Biochemist: An arginine sits on a strand of this site, among isoleucines and valines and near a loop bearing a methionine. The target is a DUF2283 domain-containing protein from Planctomicrobium piriforme, possibly just one domain of it, and the binder is an antibody Fv.

The target sequence is: MNFDRASGQMVANDIDGNEYILDWVETIRQDDHPGKLLKASSIVIFRDSMGRVIGVELIEPDVFALCESGRTIYFTSGDNPSAWM

The starting design is: VH: DVQLQESGPSLVKPSQTLSLTCSVTGDSITRGFWSWIRKFPGNRLEYMGFVNPKGETGYNPSLKSRISITRDTSKNQYYLDLNSVTTEDTATYYCANTWLGYWGQGTLVTVSA VL: DIVLTQSPATLSVTPGNSVSLSCRASQSILNSLHWYQQKSHESPRLLIKYASILESGIPSRFSGSGSGTDFTLSINSVETEDFGMYFCQQDYDSISTFGGGTKLEIK

Backbone model:
């Protein structure tokens, strides 16, 4: 069984120029029964530099919102997770 | 394939510093979070701390300032120093990247006079 | 500090029967709860990640459920190779914690 497991580090900035470095791991929600393989939704888990789980919502391919603060952050470099979100 | 291997002494005297090395192959320690975890006699697991991609660390408060985790990115190794050990520090020590499910083989360290 | 309480401490079971293991968190950890198996003299083996997602290569008789504070690992039709220790782990916070473990042993 080959599970699609993507991971990376995203660098993004908010409008005030604050930089956010977030590590992320994609995991596939999949009910893997014999003879049955459904295309599953993916979830992406984001963590800050101290390893704490951070809520992140996709707005557009290069634009995200931090769930706790509501701040918008813009992808600038690294590994963009939007294709799995 | 990612492999982690612990190395260091198996016997340490009380009050000394326990020093261990984790050698990593198959992935760079500059990517993700790399940790030390120990298992005491009686099967209790304790997460000790981590080093992140920037080389910053976070430590279990129960170990206070006795613990230090460092790394050498040119050797793809990271290290544990635990100061002022007592017999209560006797445990099997693992290096791990638990986000990706990778664990070393573990090394038993006995603290005994 | 997020405390994980596993129960029971020991489960005795005849192969072929099914069991459920409990892990309860002292505060909500959403779905950031993982289950490990550890046999004597081996490293922990990840079974279930994020409460319910089966790790690659793990038999389908293992399943996980729950969210928030109450989590369950289920083993349907226990096989002889399943005996050993089972731990839950949370990595919701910066410093991870583990439950005290459940020993699964032959009846």
């Amino acid at each position: 069984m080959n599970f699609d497991r993507a991971s990376g580090q995203m660098v993004a900035n908010d409008i005030d120029g604050n930089e956010y470095i977030l590590d992320w791991v994609e995991t596939i929600r999949q009910d893997d029964h014999p003879g049955k393989l459904l295309k599953a939704s993916s979830i992406v888990i984001f963590r800050d530099s101290m390893g704490r789980v951070i809520g992140v919502e996709l707005i557009e391919p290069d634009v995200f919102a931090l769930c706790e603060s509501g701040r918008t952050i813009y992808f600038t470099s690294g590994d963009n997770p939007s294709a799995w979100m | 394939d990612v492999q982690l291997q612990e190395s260091g002494p198996s016997l340490v005297k009380p009050s000394q510093t326990l020093s261990l090395t984790c050698s990593v192959t198959g992935d760079s320690i500059t990517r993700g979070f790399w940790s030390w975890i120990r298992k005491f006699p009686g099967n209790r697991l304790e997460y000790m701390g981590f080093v992140n991609p920037k080389g910053e660390t976070g430590y279990n408060p129960s170990l206070k300032s006795r613990i230090s985790i460092t790394r050498d990115t040119s050797k793809n190794q990271y290290y544990l120093d635990l100061n002022s050990v007592t017999t209560e520090d006797t445990a099997t020590y693992y290096c791990a990247n638990t986000w990706l499910g990778y664990w070393g083989q573990g090394t038993l360290v006995t603290v005994s006079a | 500090d997020i405390v994980l309480t596993q129960s029971p401490a020991t489960l005795s079971v005849t192969p072929g029967n099914s069991v459920s293991l409990s892990c309860r968190a002292s505060q909500s950890i959403l779905n950031s709860l993982h289950w490990y198996q550890q046999k004597s003299h081996e490293s922990p083996r990840l079974l279930i990640k994020y409460a319910s997602i089966l790790e690659s290569g793990i038999p389908s008789r293992f399943s996980g459920s729950g969210s928030g504070t109450d989590f369950t690992l289920s083993i349907n039709s226990v096989e002889t190779e399943d005996f050993g220790m089972y731990f839950c782990q949370q990595d919701y916070d910066s410093i991870s914690t583990f439950g005290g473990g459940t020993k699964l042993e032959i009846k």

How do they meet?

Structural biologist: That arginine, target R47, forms a salt bridge with VL D91 and lies against VH W99. The methionine, target M50, touches VH F33, VH F50 and VL S94, while VL Y50 covers target T27 and I45. Numbering is sequential along each chain. All structures and outcomes here are predictions, untested by experiment.

Biochemist: What does VH G58→I do in CDR-H2?

Structural biologist: The modelled interface is essentially unchanged, so the starting design remains the running best. Isoleucine rests against target M50, which glycine only grazes. VH F33 gains contact with target D23 and R47, but both it and VL S94 stop packing against M50, so the gains and losses may cancel.

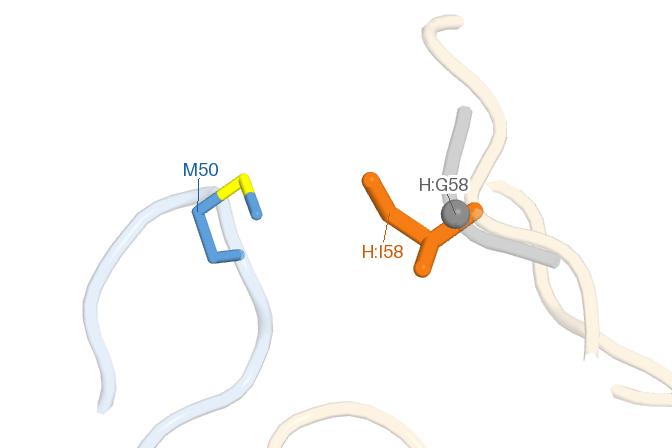
VH G58→I beside target M50, with the old side chain gray, the new one orange and target residues blue. Throughout, dashed lines are the polar contacts of just the one model drawn; the description keeps to bonds found in a majority of the models.

Biochemist: And VH F50→Y, in the same loop?

Structural biologist: It is computed to be strongly unfavorable and is dropped. Phenylalanine lies against target M50, whereas the tyrosine variant cannot be placed reliably on the target. The added hydroxyl may be hard to accommodate in a close, nonpolar contact.

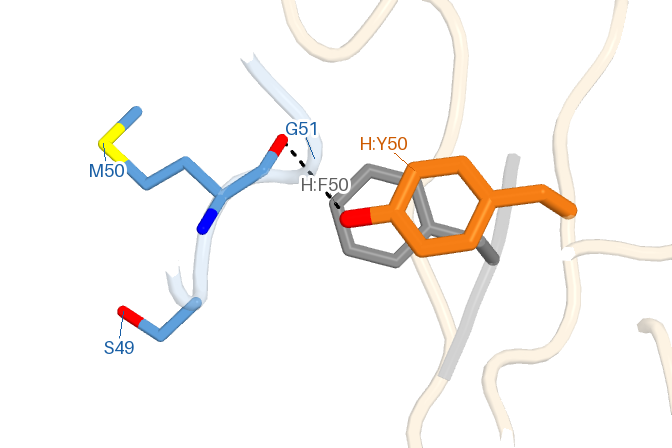
VH F50→Y with target S49, M50 and G51.

Biochemist: What about VL K49→Q in the framework together with VL S94→W in CDR-L3?

Structural biologist: The modelled interface deteriorates, and neither is kept. VL K49 sits near the like charge of target R5, while VL S94 touches target M50 and hydrogen bonds to its backbone. The variant has no dependable pose. Tryptophan's bulk might outweigh any relief of repulsion, but the effects cannot be separated.

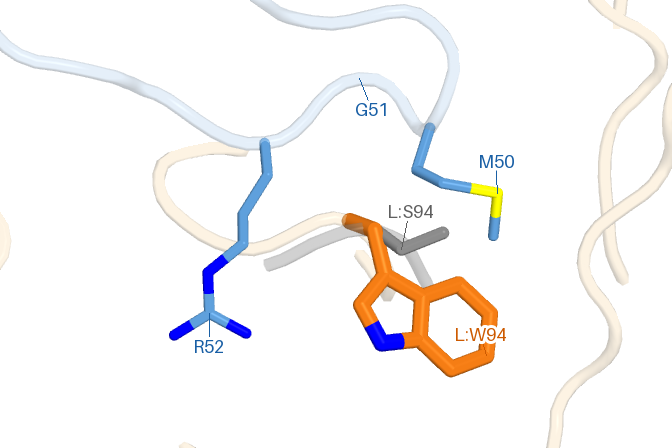
VL S94→W with target M50, G51 and R52.

Biochemist: How does VH L100→D fare in CDR-H3?

Structural biologist: The modelled interface improves greatly, making this the running best. The leucine's backbone hydrogen bonds to target R5, yet aspartate has no persistent target contact. Instead the pose shifts: VL N31 gains a hydrogen bond to target T27, VL Y50 meets target V25, and VL I53 meets R5, while VL S94 loses its packing against target M50. The benefit seems indirect, and the contacts do not show why aspartate causes the shift.

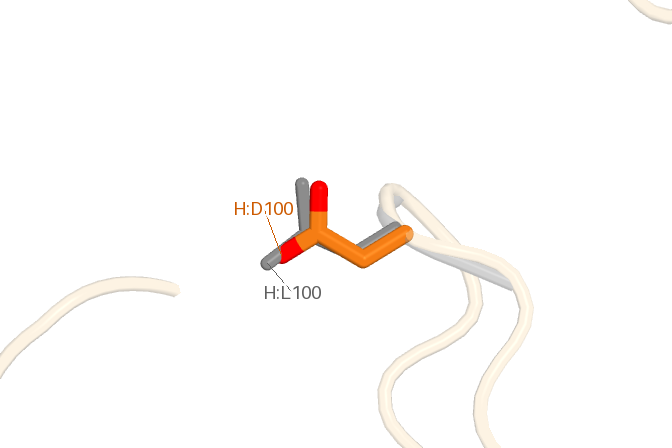
VH L100→D, with the old binder laid onto the new pose and no target residue close enough to draw.

Biochemist: With that aspartate in place, what comes of VH G58→F?

Structural biologist: This replacement is computed to be very unfavorable, so glycine stays. The ring reaches target S49 and M50, but the binder moves. Despite a new hydrogen bond from VH R31 to target S7, it loses the contacts of VL N31 with target T27 and VL Y50 with target V25. Since isoleucine is tolerated in the starting design, the larger, rigid ring may be the difficulty.

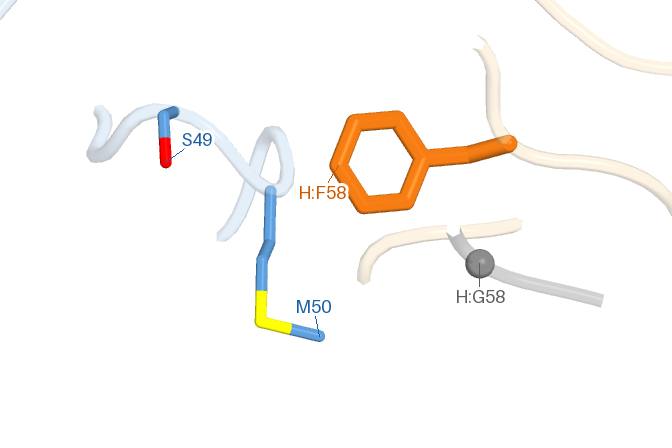
VH G58→F with target S49 and M50.

Biochemist: What happens with VL S56→P in CDR-L2?

Structural biologist: It is computed to be neutral and is not carried forward. Serine has no lasting target contact, while proline touches target M1. Chain ends are often mobile, which may make that contact worth little.

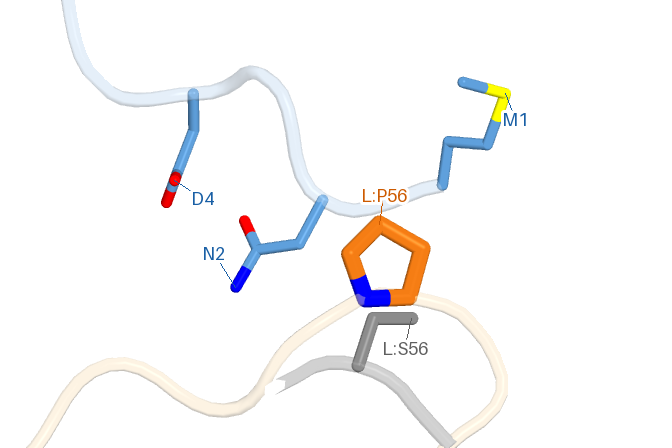
VL S56→P with target M1, N2 and D4.

Biochemist: And nearby, VL L54→M?

Structural biologist: The modelled interface holds level, leaving the running best as it is. Unlike leucine, methionine settles against target N2 and hydrogen bonds to it through the binder's backbone. Extra contact near the target's amino terminus again seems to add little.

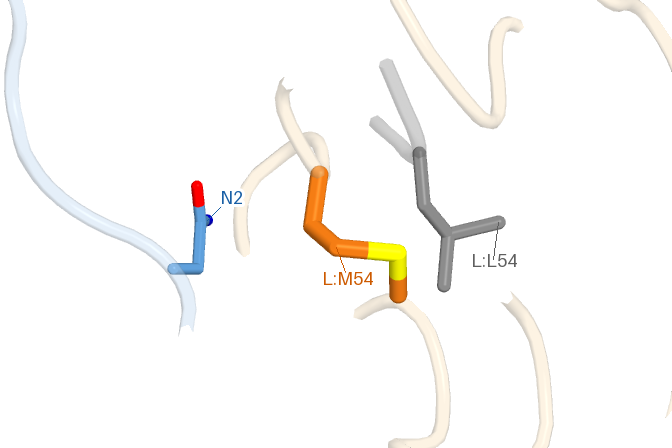
VL L54→M beside target N2.

Biochemist: How about VL N31→S in CDR-L1 with VL D91→S in CDR-L3?

Structural biologist: The pair is computed to be unfavorable and is set aside. VL S31 loses the asparagine's hydrogen bond to target T27 and only brushes the strands. VL S91 still hydrogen bonds to target R47 through backbone and side chain, but a neutral residue cannot keep the salt bridge. Either loss could contribute.

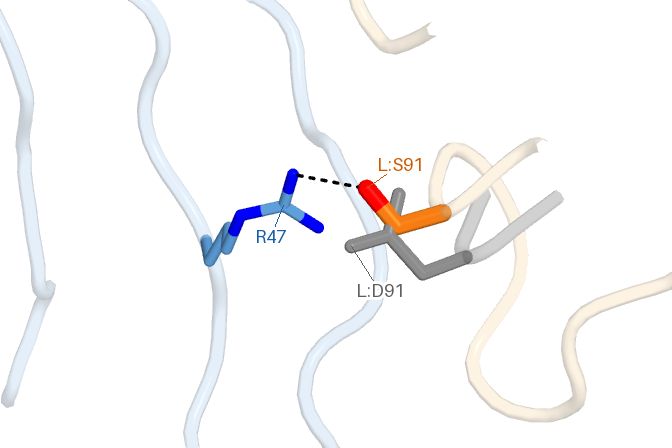
VL D91→S beside target R47.

Biochemist: What does VL Y50→F do in CDR-L2?

Structural biologist: The modelled interface deteriorates, so tyrosine stays. Both rings cover target V25, T27 and I45, but only tyrosine has the hydroxyl that hydrogen bonds to target R47. VL I53 also loses contact with T27. This position appears to need both a flat nonpolar face and a polar tip.

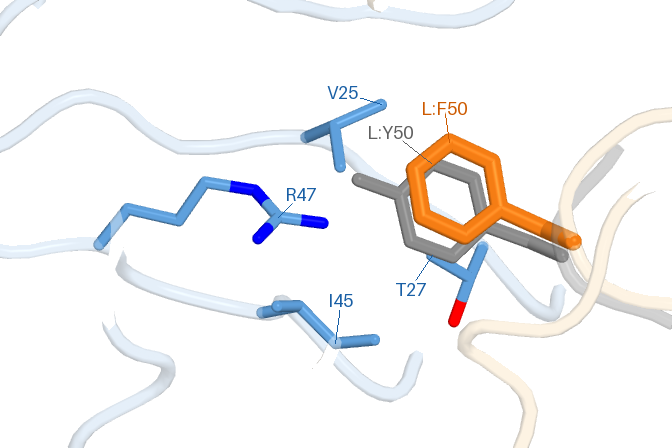
VL Y50→F with target V25, T27, I45 and R47.

Biochemist: What about VH W99→R in CDR-H3 with VL I53→Q in CDR-L2?

Structural biologist: Together they are computed to be favorable, and both enter the running best. VL I53 touches target R5 and T27; glutamine keeps T27, reaches target I28 and hydrogen bonds to its backbone. VH W99 lies against target D23, R47 and G51, whereas arginine rests against R47 despite their like charges. VL Y50 also loses contact with target I45. An amide suits exposed strand backbone, which may explain the gain, but neither replacement can be credited alone.

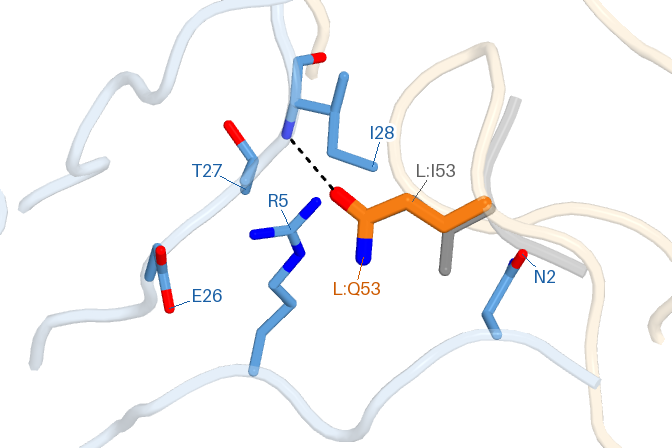
VL I53→Q with target N2, R5, E26, T27 and I28.

Biochemist: From there, how does VL D91→Y fare?

Structural biologist: The modelled interface deteriorates sharply, and the variant is discarded. Aspartate holds target R47 through a salt bridge and a backbone hydrogen bond; with tyrosine, no trustworthy arrangement emerges. Lost charge is a plausible cause, perhaps compounded by bulk.

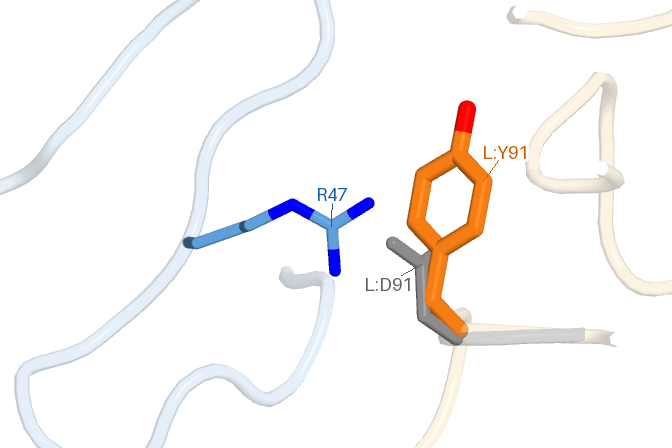
VL D91→Y beside target R47, with the variant laid onto the earlier design's pose.

Biochemist: And VL S56→L in CDR-L2 with VL Y92→M in CDR-L3?

Structural biologist: There is no appreciable computed change, and neither is adopted. VL position 56 still lacks a stable target contact. Methionine, like tyrosine, leans on target V53 and keeps the hydrogen bond between their backbones, an interaction that apparently needs no aromatic ring.

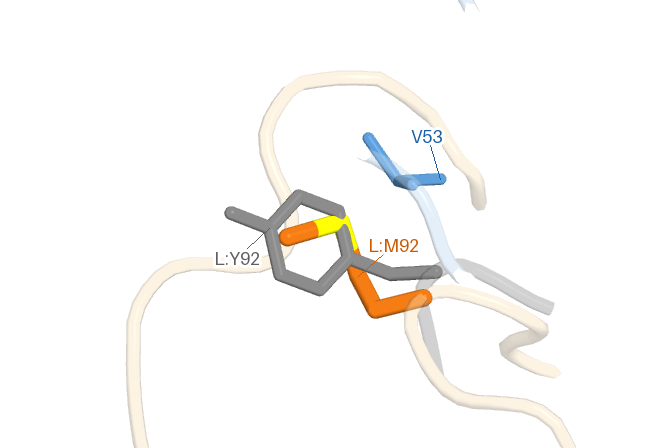
VL Y92→M beside target V53.

Biochemist: What follows from VL S94→P in CDR-L3?

Structural biologist: It is computed to be unfavorable, so serine remains. Serine hydrogen bonds to the backbone of target M50, while proline has neither a hydroxyl nor a backbone NH to donate. Proline does touch target G51 and R52, and VH E56 reaches M50, but that packing seems insufficient compensation.

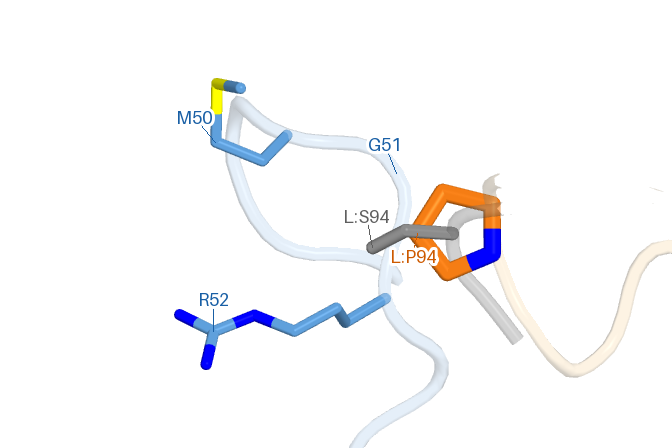
VL S94→P with target M50, G51 and R52.

Biochemist: How about VL N31→W in CDR-L1 with VL D93→Y in CDR-L3?

Structural biologist: The modelled interface deteriorates severely, and the running best stands. By now VL N31 hydrogen bonds to target T27 and the backbone of target I28, while VL D93 only skims target G51 and R52. The variant's placement is uncertain. Lost hydrogen bonds or crowding could be responsible, and neither replacement can be singled out.

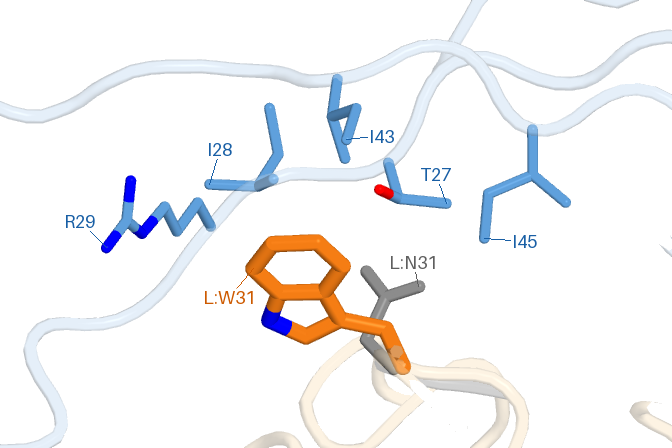
VL N31→W with target T27, I28, R29, I43 and I45.

Biochemist: What does VL D91→S do by itself?

Structural biologist: It is computed to be highly unfavorable, and aspartate is retained. Serine cannot form the salt bridge to target R47, and this time the binder finds no convincing pose. With both small and large neutral residues faring poorly, charge is the likely requirement. It may matter more now that VH R99 is also near R47, though the earlier serine variant differs in other ways too.

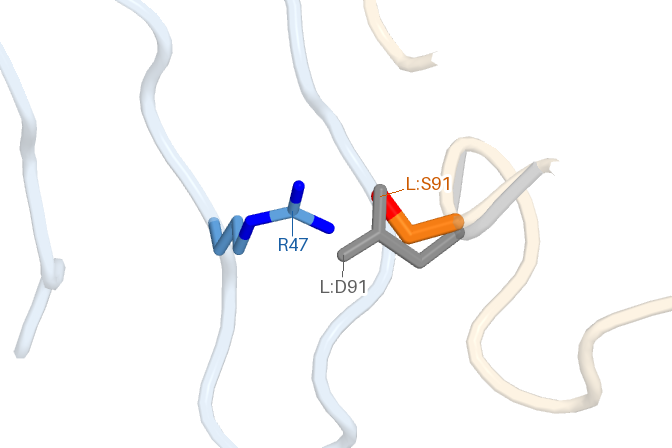
VL D91→S beside target R47, with the variant laid onto the earlier design's pose.

Biochemist: And VL S32→V in CDR-L1?

Structural biologist: The modelled interface improves, and this variant becomes the running best. Serine scarcely reaches target I45, R47 and V53, whereas valine nestles against I45 and V53. VL Y50 regains I45, although VL N31 loses its hydrogen bond to the backbone of target I28. A compact hydrophobic side chain probably fits this nonpolar patch better than a hydroxyl does.

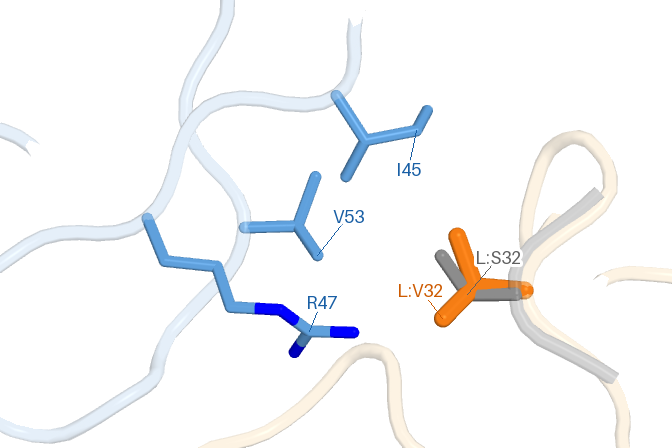
VL S32→V with target I45, R47 and V53.

Biochemist: Which design is best overall?

Structural biologist: The one carrying VH W99→R, VH L100→D, VL S32→V and VL I53→Q. Its modelled interface improves greatly on the start and is predicted with confidence.

Its sequence is: VH: DVQLQESGPSLVKPSQTLSLTCSVTGDSITRGFWSWIRKFPGNRLEYMGFVNPKGETGYNPSLKSRISITRDTSKNQYYLDLNSVTTEDTATYYCANTRDGYWGQGTLVTVSA VL: DIVLTQSPATLSVTPGNSVSLSCRASQSILNVLHWYQQKSHESPRLLIKYASQLESGIPSRFSGSGSGTDFTLSINSVETEDFGMYFCQQDYDSISTFGGGTKLEIK

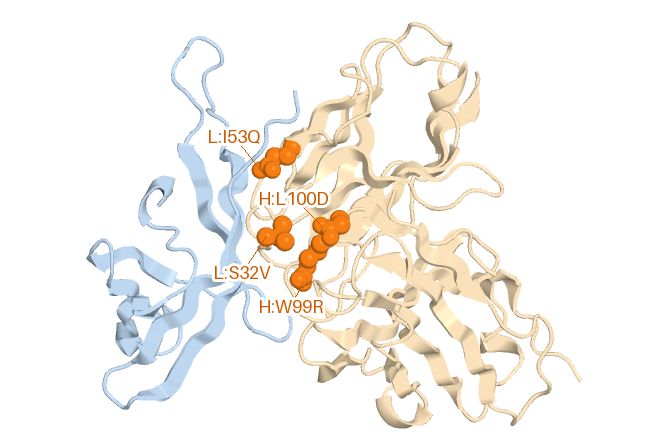
The whole final complex, with the target pale blue, the binder pale orange and side chains that differ from the start as orange spheres.

Biochemist: So what does this target want from a binder?

Structural biologist: The predictions favor meeting target R47 with a negative charge at VL 91 and a tyrosine at VL 50, whose ring also covers the strands. They favor a small hydrophobic residue at VL 32 against target I45 and V53. Amides at VL 31 and 53 suit target T27 and I28, though that evidence, like the case for arginine at VH 99, comes from paired replacements. Around target M50, they prefer phenylalanine at VH 50 and a small hydrogen bond donor at VL 94. Aspartate at VH 100 seems to help through the overall pose, and VL 92 appears to accept tyrosine or methionine against V53.

They disfavor neutralizing VL 91, removing the hydroxyl at VL 50 or adding one at VH 50, and placing phenylalanine at VH 58 or proline at VL 94. Reaching for the target's amino terminus brings no clear predicted gain.